Researcher: The surface this nanobody covers is mostly a helical face, with a strand alongside, on an IraD/Gp25-like domain-containing protein from Gammaproteobacteria.

Target: MDKNFLGNGVNYPFSFSKGIVKSSEGDDLIAQSIMQILSTRKGERVMRPDYGCGINELVFEANNTALATQFEFLVQDAIGKFEPRVELTSVRVEKDAHNGNQLNICLEYIVKAVNSSRNLVYPFYLQGTSS

Starting nanobody: DVQLVESGGGSVQAGGSLRLSCAASGRTSGINGFAWFRQAPGKEREFVVAIRRSDGDTSYADSVKGRFTISVDNAKDTVYLQMNSLKPEDTAVYYCAANGLRRRGGGTQSYWGLGTQVTVSS

Here is the predicted structure of the unmutated complex.
């Protein structure tokens, strides 16, 4: 029996002292790979010019609903091409509620080797607005 | 699930026009956006245009802006791409794509057609 809390039988609150659940090292590496793909501009790697994601060409675009739709397609294409260990089950791109220059790329995916569902939110910042 | 079938491809001379169609069938009520992509021989698949179904908001690649127009007939679940002033560099297989909301839990799933060939001769 885990004895992390005081008293007898209170089911709440646990686990804050262990705020980070020990994750699988394989899952961490896959998440890092996904973030690397999304953060790399195509052509940035001289020896691998096709690697990366097309969203990085769009930093000067206006933040409208069609751009979010475009991002969803580009993210699906890049992850499908460069991260074969996952199956994307959802890609949703939403404007951030508080920052008009930010899009939130929300991914759900299955790690194929262990058939395990995971989530990742990747913030993307547009550069086209001046003040 | 959603099935997408493209049609309208073919051969034209430079400066000509073509109109592509993409008929969606299946669980089309959950589709929130459509896009066209294209892939030329020896090149990576590239974005052409997207449209959000609910408000008609559009985003075009710079290479086609002013020449191509996307539209949607929501009653027929059909997306169109009007291609004017065609150039030899527009030669490619054109793919229709759709994003749909998952029935449970939110999020988006993408569906792709098999493509239709467009050839523009000089």
């Amino acid at each position: 029996m885990d004895k992390n809390f005081l008293g007898n039988g209170v089911n709440y609150p646990f686990s804050f002292s262990k705020g980070i659940v020990k994750s699988s090292e394989g899952d961490d590496l896959i998440a890092q790979s996904i973030m690397q793909i999304l953060s790399t501009r195509k052509g940035e790697r001289v020896m691998r010019p096709d690697y990366g994601c097309g969203i990085n060409e769009l930093v000067f675009e206006a933040n409208n609903t069609a751009l979010a739709t475009q991002f969803e397609f580009l993210v699906q294409d890049a992850i499908g091409k460069f991260e074969p260990r996952v199956e994307l089950t959802s890609v949703r791109v939403e404007k951030d509620a508080h920052n008009g220059n930010q899009l939130n790329i929300c991914l759900e995916y299955i790690v194929k080797a262990v058939n395990s569902s995971r989530n990742l939110v990747y913030p993307f910042y547009l550069q086209g607005t001046s003040s | 699930d959603v099935q997408l079938v493209e049609s309208g491809g073919g051969s034209v001379q430079a400066g000509g026009s073509l109109r592509l169609s993409c008929a969606a069938s299946g669980r089309t009520s959950g589709i929130n956006g459509f896009a066209w992509f294209r892939q030329a021989p020896g090149k990576e698949r590239e974005f052409v245009v997207a449209i959000r179904r609910s408000d008609g908001d559009t985003s075009y690649a710079d290479s086609v802006k002013g020449r191509f127009t996307i539209s949607v007939d929501n009653a027929k679940d059909t997306v169109y791409l009007q291609m004017n002033s065609l150039k030899p560099e527009d030669t490619a297989v054109y793919y229709c794509a759709a994003n749909g909301l998952r029935r449970r839990g939110g999020g988006t799933q993408s569906y792709w057609g098999l493509g239709t060939q467009v050839t523009v001769s000089s």

Modeller: Numbering is sequential along each chain. All structures and outcomes here are computed, not measured. Each variant is compared with the template, the best design so far.

Researcher: In the starting nanobody, S59 hydrogen-bonds to target Q70 and N99 to target E72. I51 has no steady contact, and G105 grazes target E108. What does I51Q+S59N+N99M+G105P do?

Modeller: Computed binding goes down sharply, and no reliable pose emerges. Disturbing those hydrogen bonds may matter, but the substitutions cannot be judged separately.

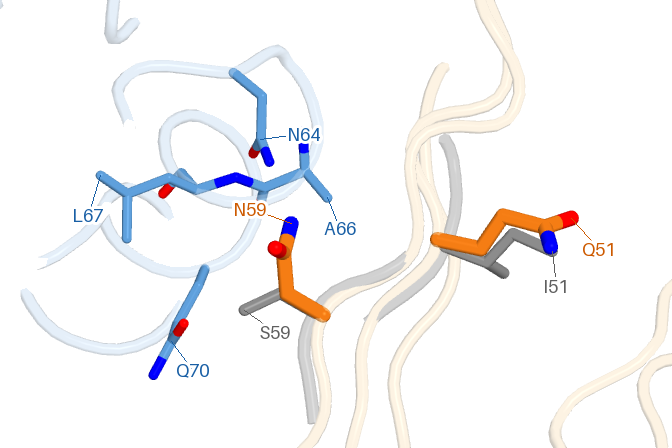
S59N and I51Q beside target A66 and Q70 on the template's pose, with old side chains gray, new ones orange and target residues blue. Dashes in these pictures mark polar contacts in a single prediction; some don't hold up in repeat predictions, and the text doesn't count them.

Researcher: And A35Y+N99L+G107Y+S110Y? A35 and N99 rest against target F73, while G107 skims target S90 and R92, and S110 skims Q76.

Modeller: It scores far below the template, with no trustworthy placement. Three tyrosines replacing small residues could crowd the interface, and leucine lacks N99's polar amide.

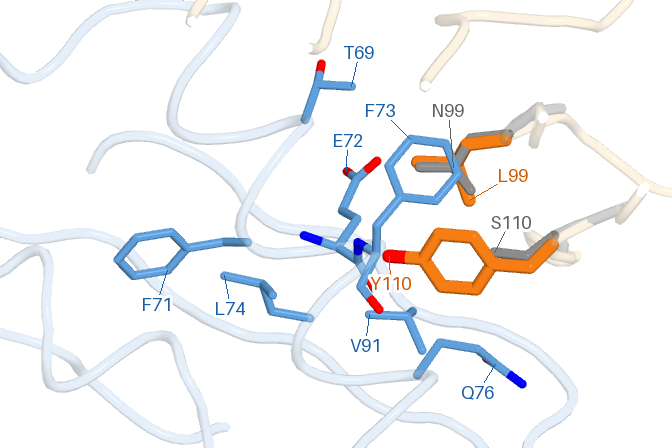
N99L and S110Y near target E72, F73 and Q76, on the template's pose.

Researcher: G33 brushes target T69, and G107 only skims the strand. How does G33R+G107Q fare?

Modeller: Predicted binding is about unchanged, so the template stays. In a different pose, R33 meets target F73 and forms a salt bridge with E72, while Q107 finds no steady partner. The added charge pair brings no net gain here.

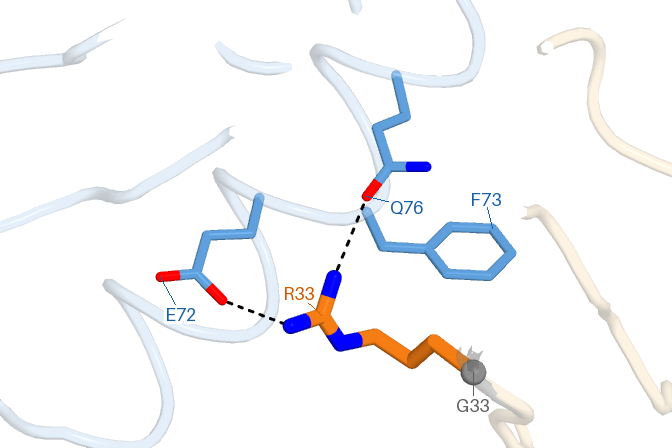
G33R near target E72 and F73, with the template laid onto the new pose.

Researcher: D57 touches target N64 and hydrogen-bonds to T65, and S110 hardly reaches target Q76. What about D57S+S110I?

Modeller: The pair is computed to be favorable and becomes the template. S57 keeps the bond to target T65 and adds one to the A66 backbone. I110 lies against target F73 and Q76, although binder W112 leaves F73. Either the compact hydroxyl or the new hydrophobic cover could be responsible.

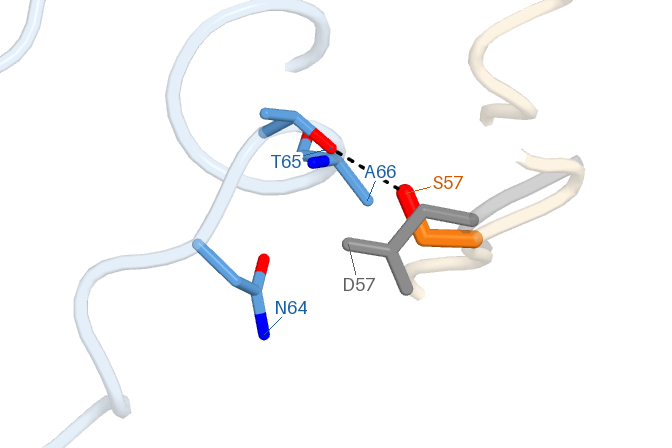
D57S beside target N64, T65 and A66.

Researcher: In CDR2, R52 contacts target T65 and hydrogen-bonds to T69. What happens with R52A?

Modeller: Computed binding goes up, and A52 is carried forward. It still touches target T65, as binder D55 now does, but the bond to T69 goes, along with S57's bond to T65. Perhaps in this arrangement arginine gains too little to offset confining a long, charged side chain.

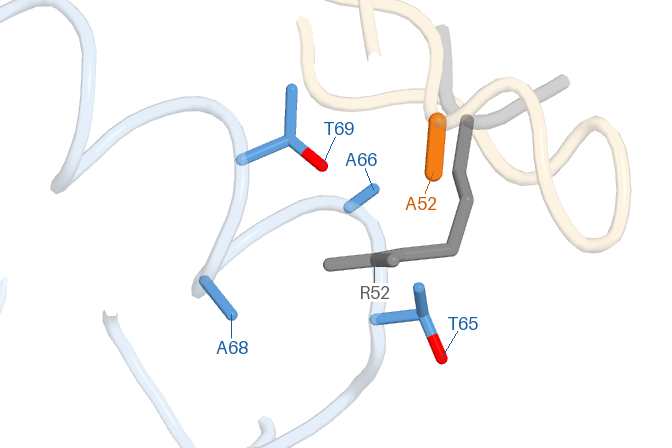
R52A near target T65 and T69.

Researcher: A35 sits against target F73, and T58 grazes target A66. How about A35R+T58R?

Modeller: This is a much poorer predicted binder, without a dependable pose. Arginine may not fit where alanine meets the ring, though T58R could also contribute.

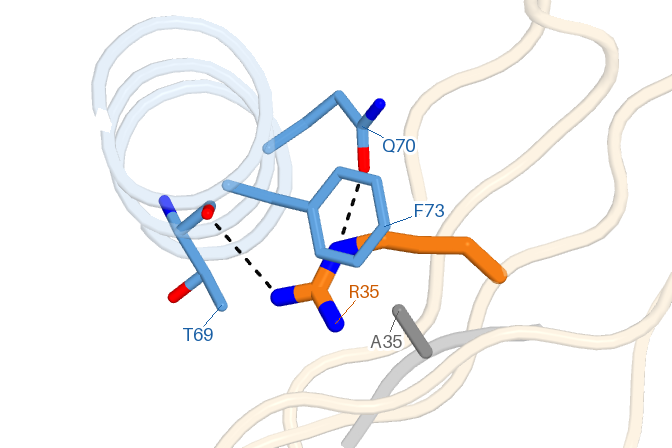
A35R near target T69, Q70 and F73.

Researcher: Now A52R+T58A+G107P+T108V. A52 touches target T65, T58 grazes A66, and G107 skims T89 and S90. T108 hydrogen-bonds to the target backbone at T89 and V91.

Modeller: Together they are predicted to strengthen binding, giving a new template. The restored R52 bonds to target T69 and now also forms a salt bridge with E72, which may make arginine worthwhile. V108 nestles against target L88 and T89 and pairs with the L88 backbone, while A58 and P107 make only glancing contact. Proline may stiffen CDR3, but no substitution can be credited alone.

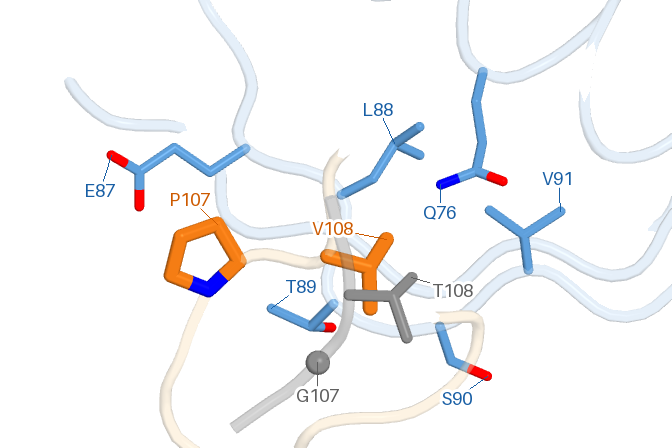
T108V and G107P along target E87 to V91, with the previous template laid onto the new pose.

Researcher: With R52 engaging target T65, T69 and E72, what does R52K do?

Modeller: Predicted binding falls steeply. Lysine only brushes the two threonines and makes no salt bridge, and binder L101 loses its hold on target V91. This arrangement seems to need arginine's reach and broad hydrogen-bonding group, beyond positive charge alone.

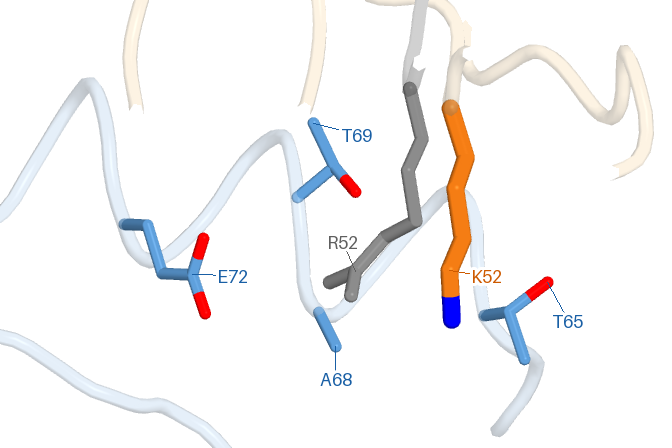
R52K near target T65, T69 and E72.

Researcher: S59 bonds to target Q70, D55 skims T65, and A97 skims F73. R104 has no steady partner. What comes of D55L+S59V+A97I+R104Y?

Modeller: The set is computed to be strongly unfavorable. I97 reaches target F73, but V59 cannot hydrogen-bond to Q70, and L55 and Y104 find no lasting contact. Binder N32 and G100 also lose their bonds to target E72 and Q76. The hydrophobic gain apparently fails to cover the polar losses.

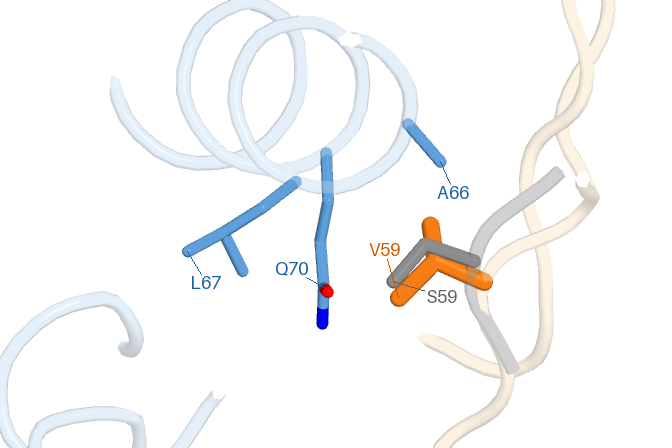
S59V beside target A66, L67 and Q70.

Researcher: L101 lies against target E72 and V91 and pairs with the V91 backbone. And L101H?

Modeller: It scores well below the template. Histidine merely grazes target T89, and the bonds from binder N32 and G100 disappear. Leucine probably anchors CDR3 between helix and strand in a way a polar ring cannot.

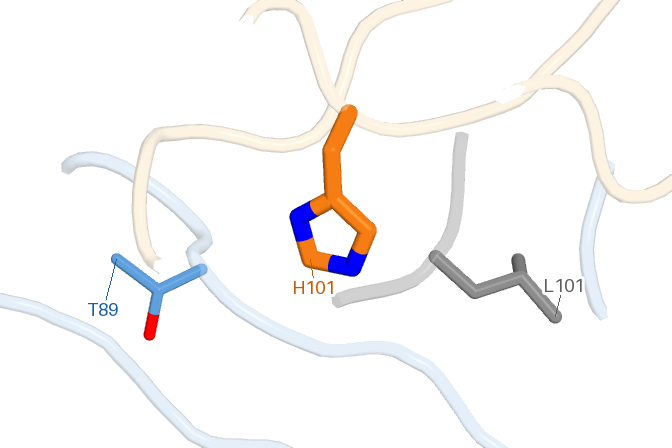
L101H near target T89, with the template laid onto the new pose.

Researcher: D55 makes only faint contact with target T65. What about D55N?

Modeller: Computed binding goes down. N55 gains a hydrogen bond to target T65, but the backbone bonds from binder G100 to target Q76 and from L101 to V91 are lost. A local gain in CDR2 may come at CDR3's expense.

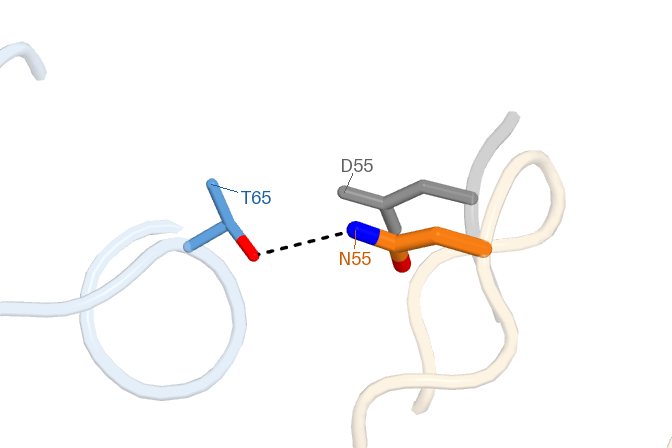
D55N beside target T65.

Researcher: G100 bonds through its backbone to target Q76. How does G100N do?

Modeller: It is a better predicted binder and takes over as template. The same bond persists and none is added, so the contacts don't explain the gain. Asparagine might restrain the loop more than glycine does.

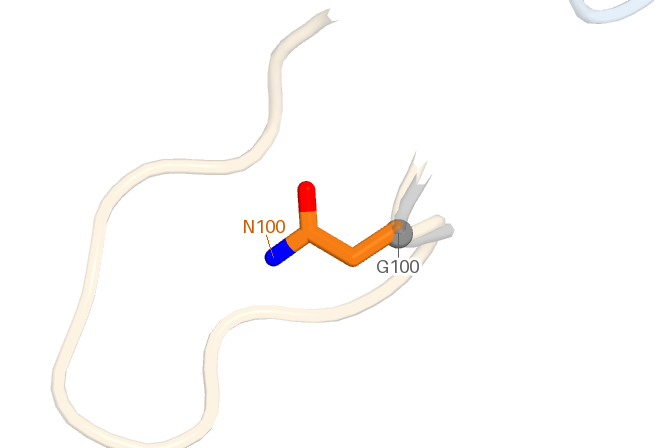
G100N, with no target residue close enough to be drawn.

Researcher: Consider F34L+A50L+R52Y+L101F. F34 grazes target F73 and A50 rests on it, while R52 holds T69 and E72, and L101 holds V91.

Modeller: These are predicted to weaken binding greatly, leaving no credible pose. Tyrosine cannot keep R52's salt bridge, and larger residues at 50 and 101 may not fit, but the causes are entangled.

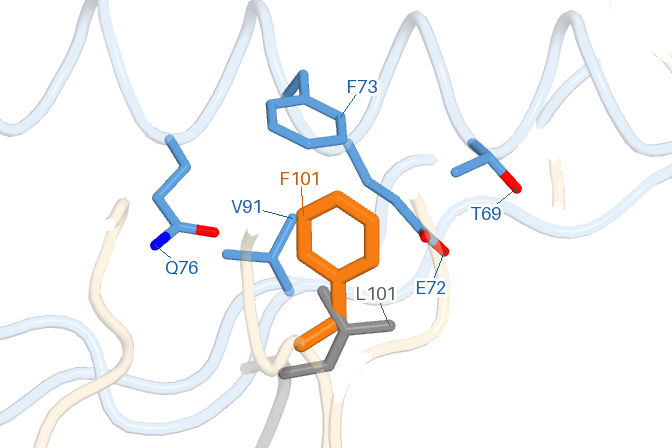
L101F among target E72, F73, Q76 and V91.

Researcher: A97 only just reaches target F73. What does A97M alone do?

Modeller: Computed binding drops heavily. Methionine does meet the ring, but binder N32, N100 and L101 lose contacts with target E72, Q76 and V91, respectively. As in the variant containing A97I, extra bulk may displace the surrounding loops.

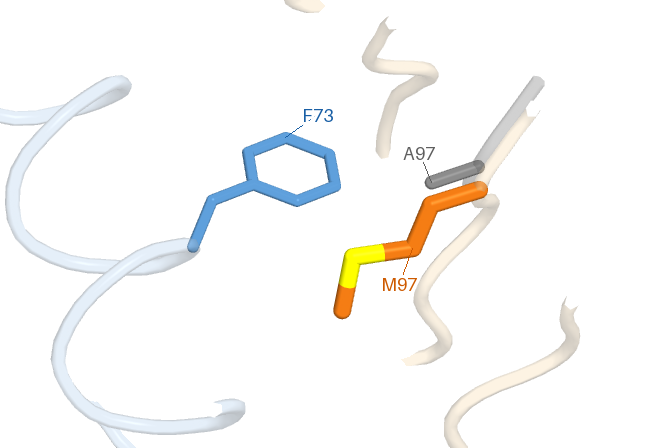
A97M beside target F73.

Researcher: In CDR1, N32 hydrogen-bonds to target E72. And N32S?

Modeller: It scores level with the template, which is kept. Serine makes no steady contact, so that bond seems dispensable by itself, perhaps because R52 also engages target E72.

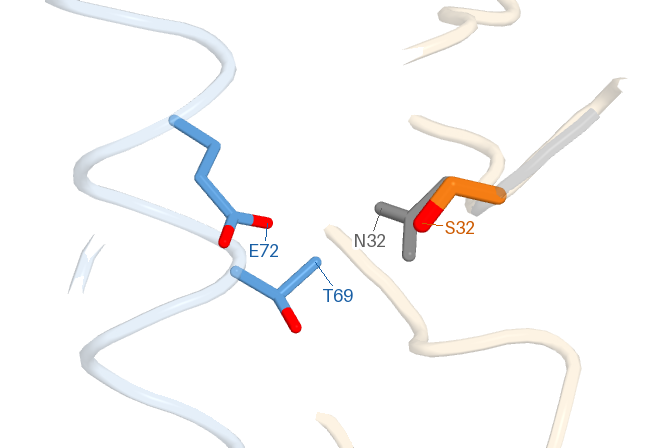
N32S near target T69 and E72.

Researcher: What about A58T+N99V+N100G+V108G? A58 skims target A66, N99 touches F73, N99 and N100 both bond to Q76, and V108 lies along L88 and T89.

Modeller: The variant is a far poorer predicted binder, and its placement is uncertain. It removes N99's amide and V108's side chain and undoes the favorable G100N. Two added glycines could also loosen CDR3.

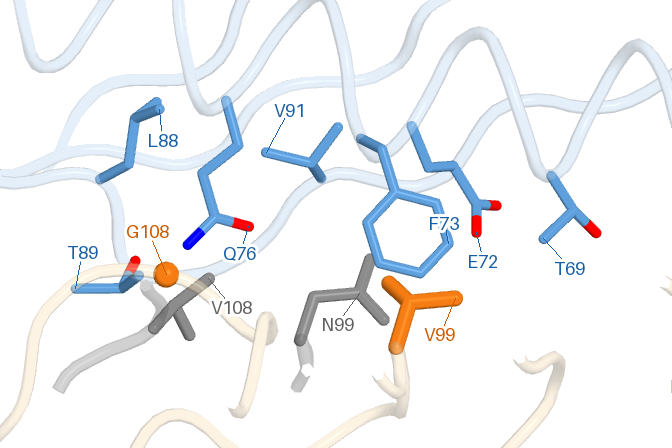
V108G and N99V near target F73, Q76, L88 and T89.

Researcher: With N99 against target F73 and bonded to Q76, how does N99R fare?

Modeller: Computed binding declines sharply. Arginine keeps both contacts, adds a salt bridge with target E72 and bonds to the V91 backbone. However, binder N32 and L101 lose target E72, and N100 loses Q76. The long side chain probably competes with its neighbours.

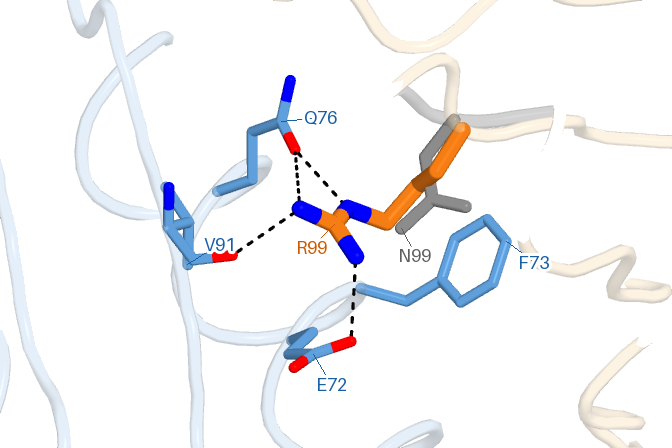
N99R among target E72, F73, Q76 and V91.

Researcher: I110 contacts target F73, Q76 and D77. What happens with I110H?

Modeller: The substitution is computed to be highly unfavorable. Histidine bonds to target Q76 and still touches D77, but it leaves F73, and binder N100 loses its bond to Q76. New CDR2 bonds to target T65 don't compensate, suggesting that hydrophobic cover of F73 matters more.

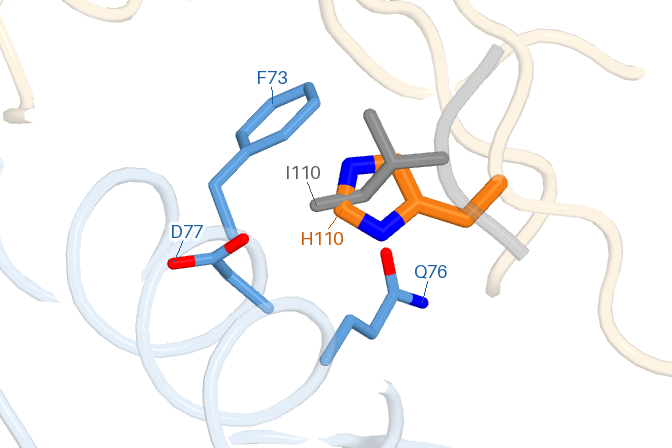
I110H beside target F73, Q76 and D77.

Researcher: Which design is best overall, and what does this target want?

Modeller: The best is the template reached with G100N, which carries D57S+T58A+G100N+G107P+T108V+S110I and has R52 restored. It is a far better predicted binder than the start, with a confidently modelled interface.

Final nanobody: DVQLVESGGGSVQAGGSLRLSCAASGRTSGINGFAWFRQAPGKEREFVVAIRRSDGSASYADSVKGRFTISVDNAKDTVYLQMNSLKPEDTAVYYCAANNLRRRGGPVQIYWGLGTQVTVSS

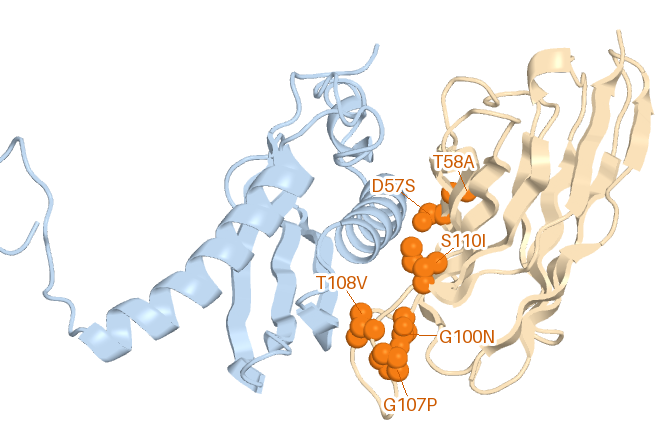
The final complex, with the target pale blue, the binder pale orange and side chains that differ from the start as orange spheres.

Modeller: The predictions favor surrounding target F73 with small binder residues at 35, 50 and 97, aromatic F37 and aliphatic I110. On the helix's polar groups, they favor R52 for target T69 and E72 in this arrangement, and compact asparagines at 99 and 100 near Q76. S59's bond to target Q70 is retained, though never tested alone. Along the strand, they favor L101 against target V91, with V108 against L88 and T89 as part of a favorable combination. Position 32 tolerates serine.

They disfavor added bulk at 97 or 99, histidine at 101 or 110, lysine at 52 and asparagine at 55. Above all, avoid gaining a hydrogen bond or salt bridge at the cost of CDR3's modelled hold on target Q76 and V91.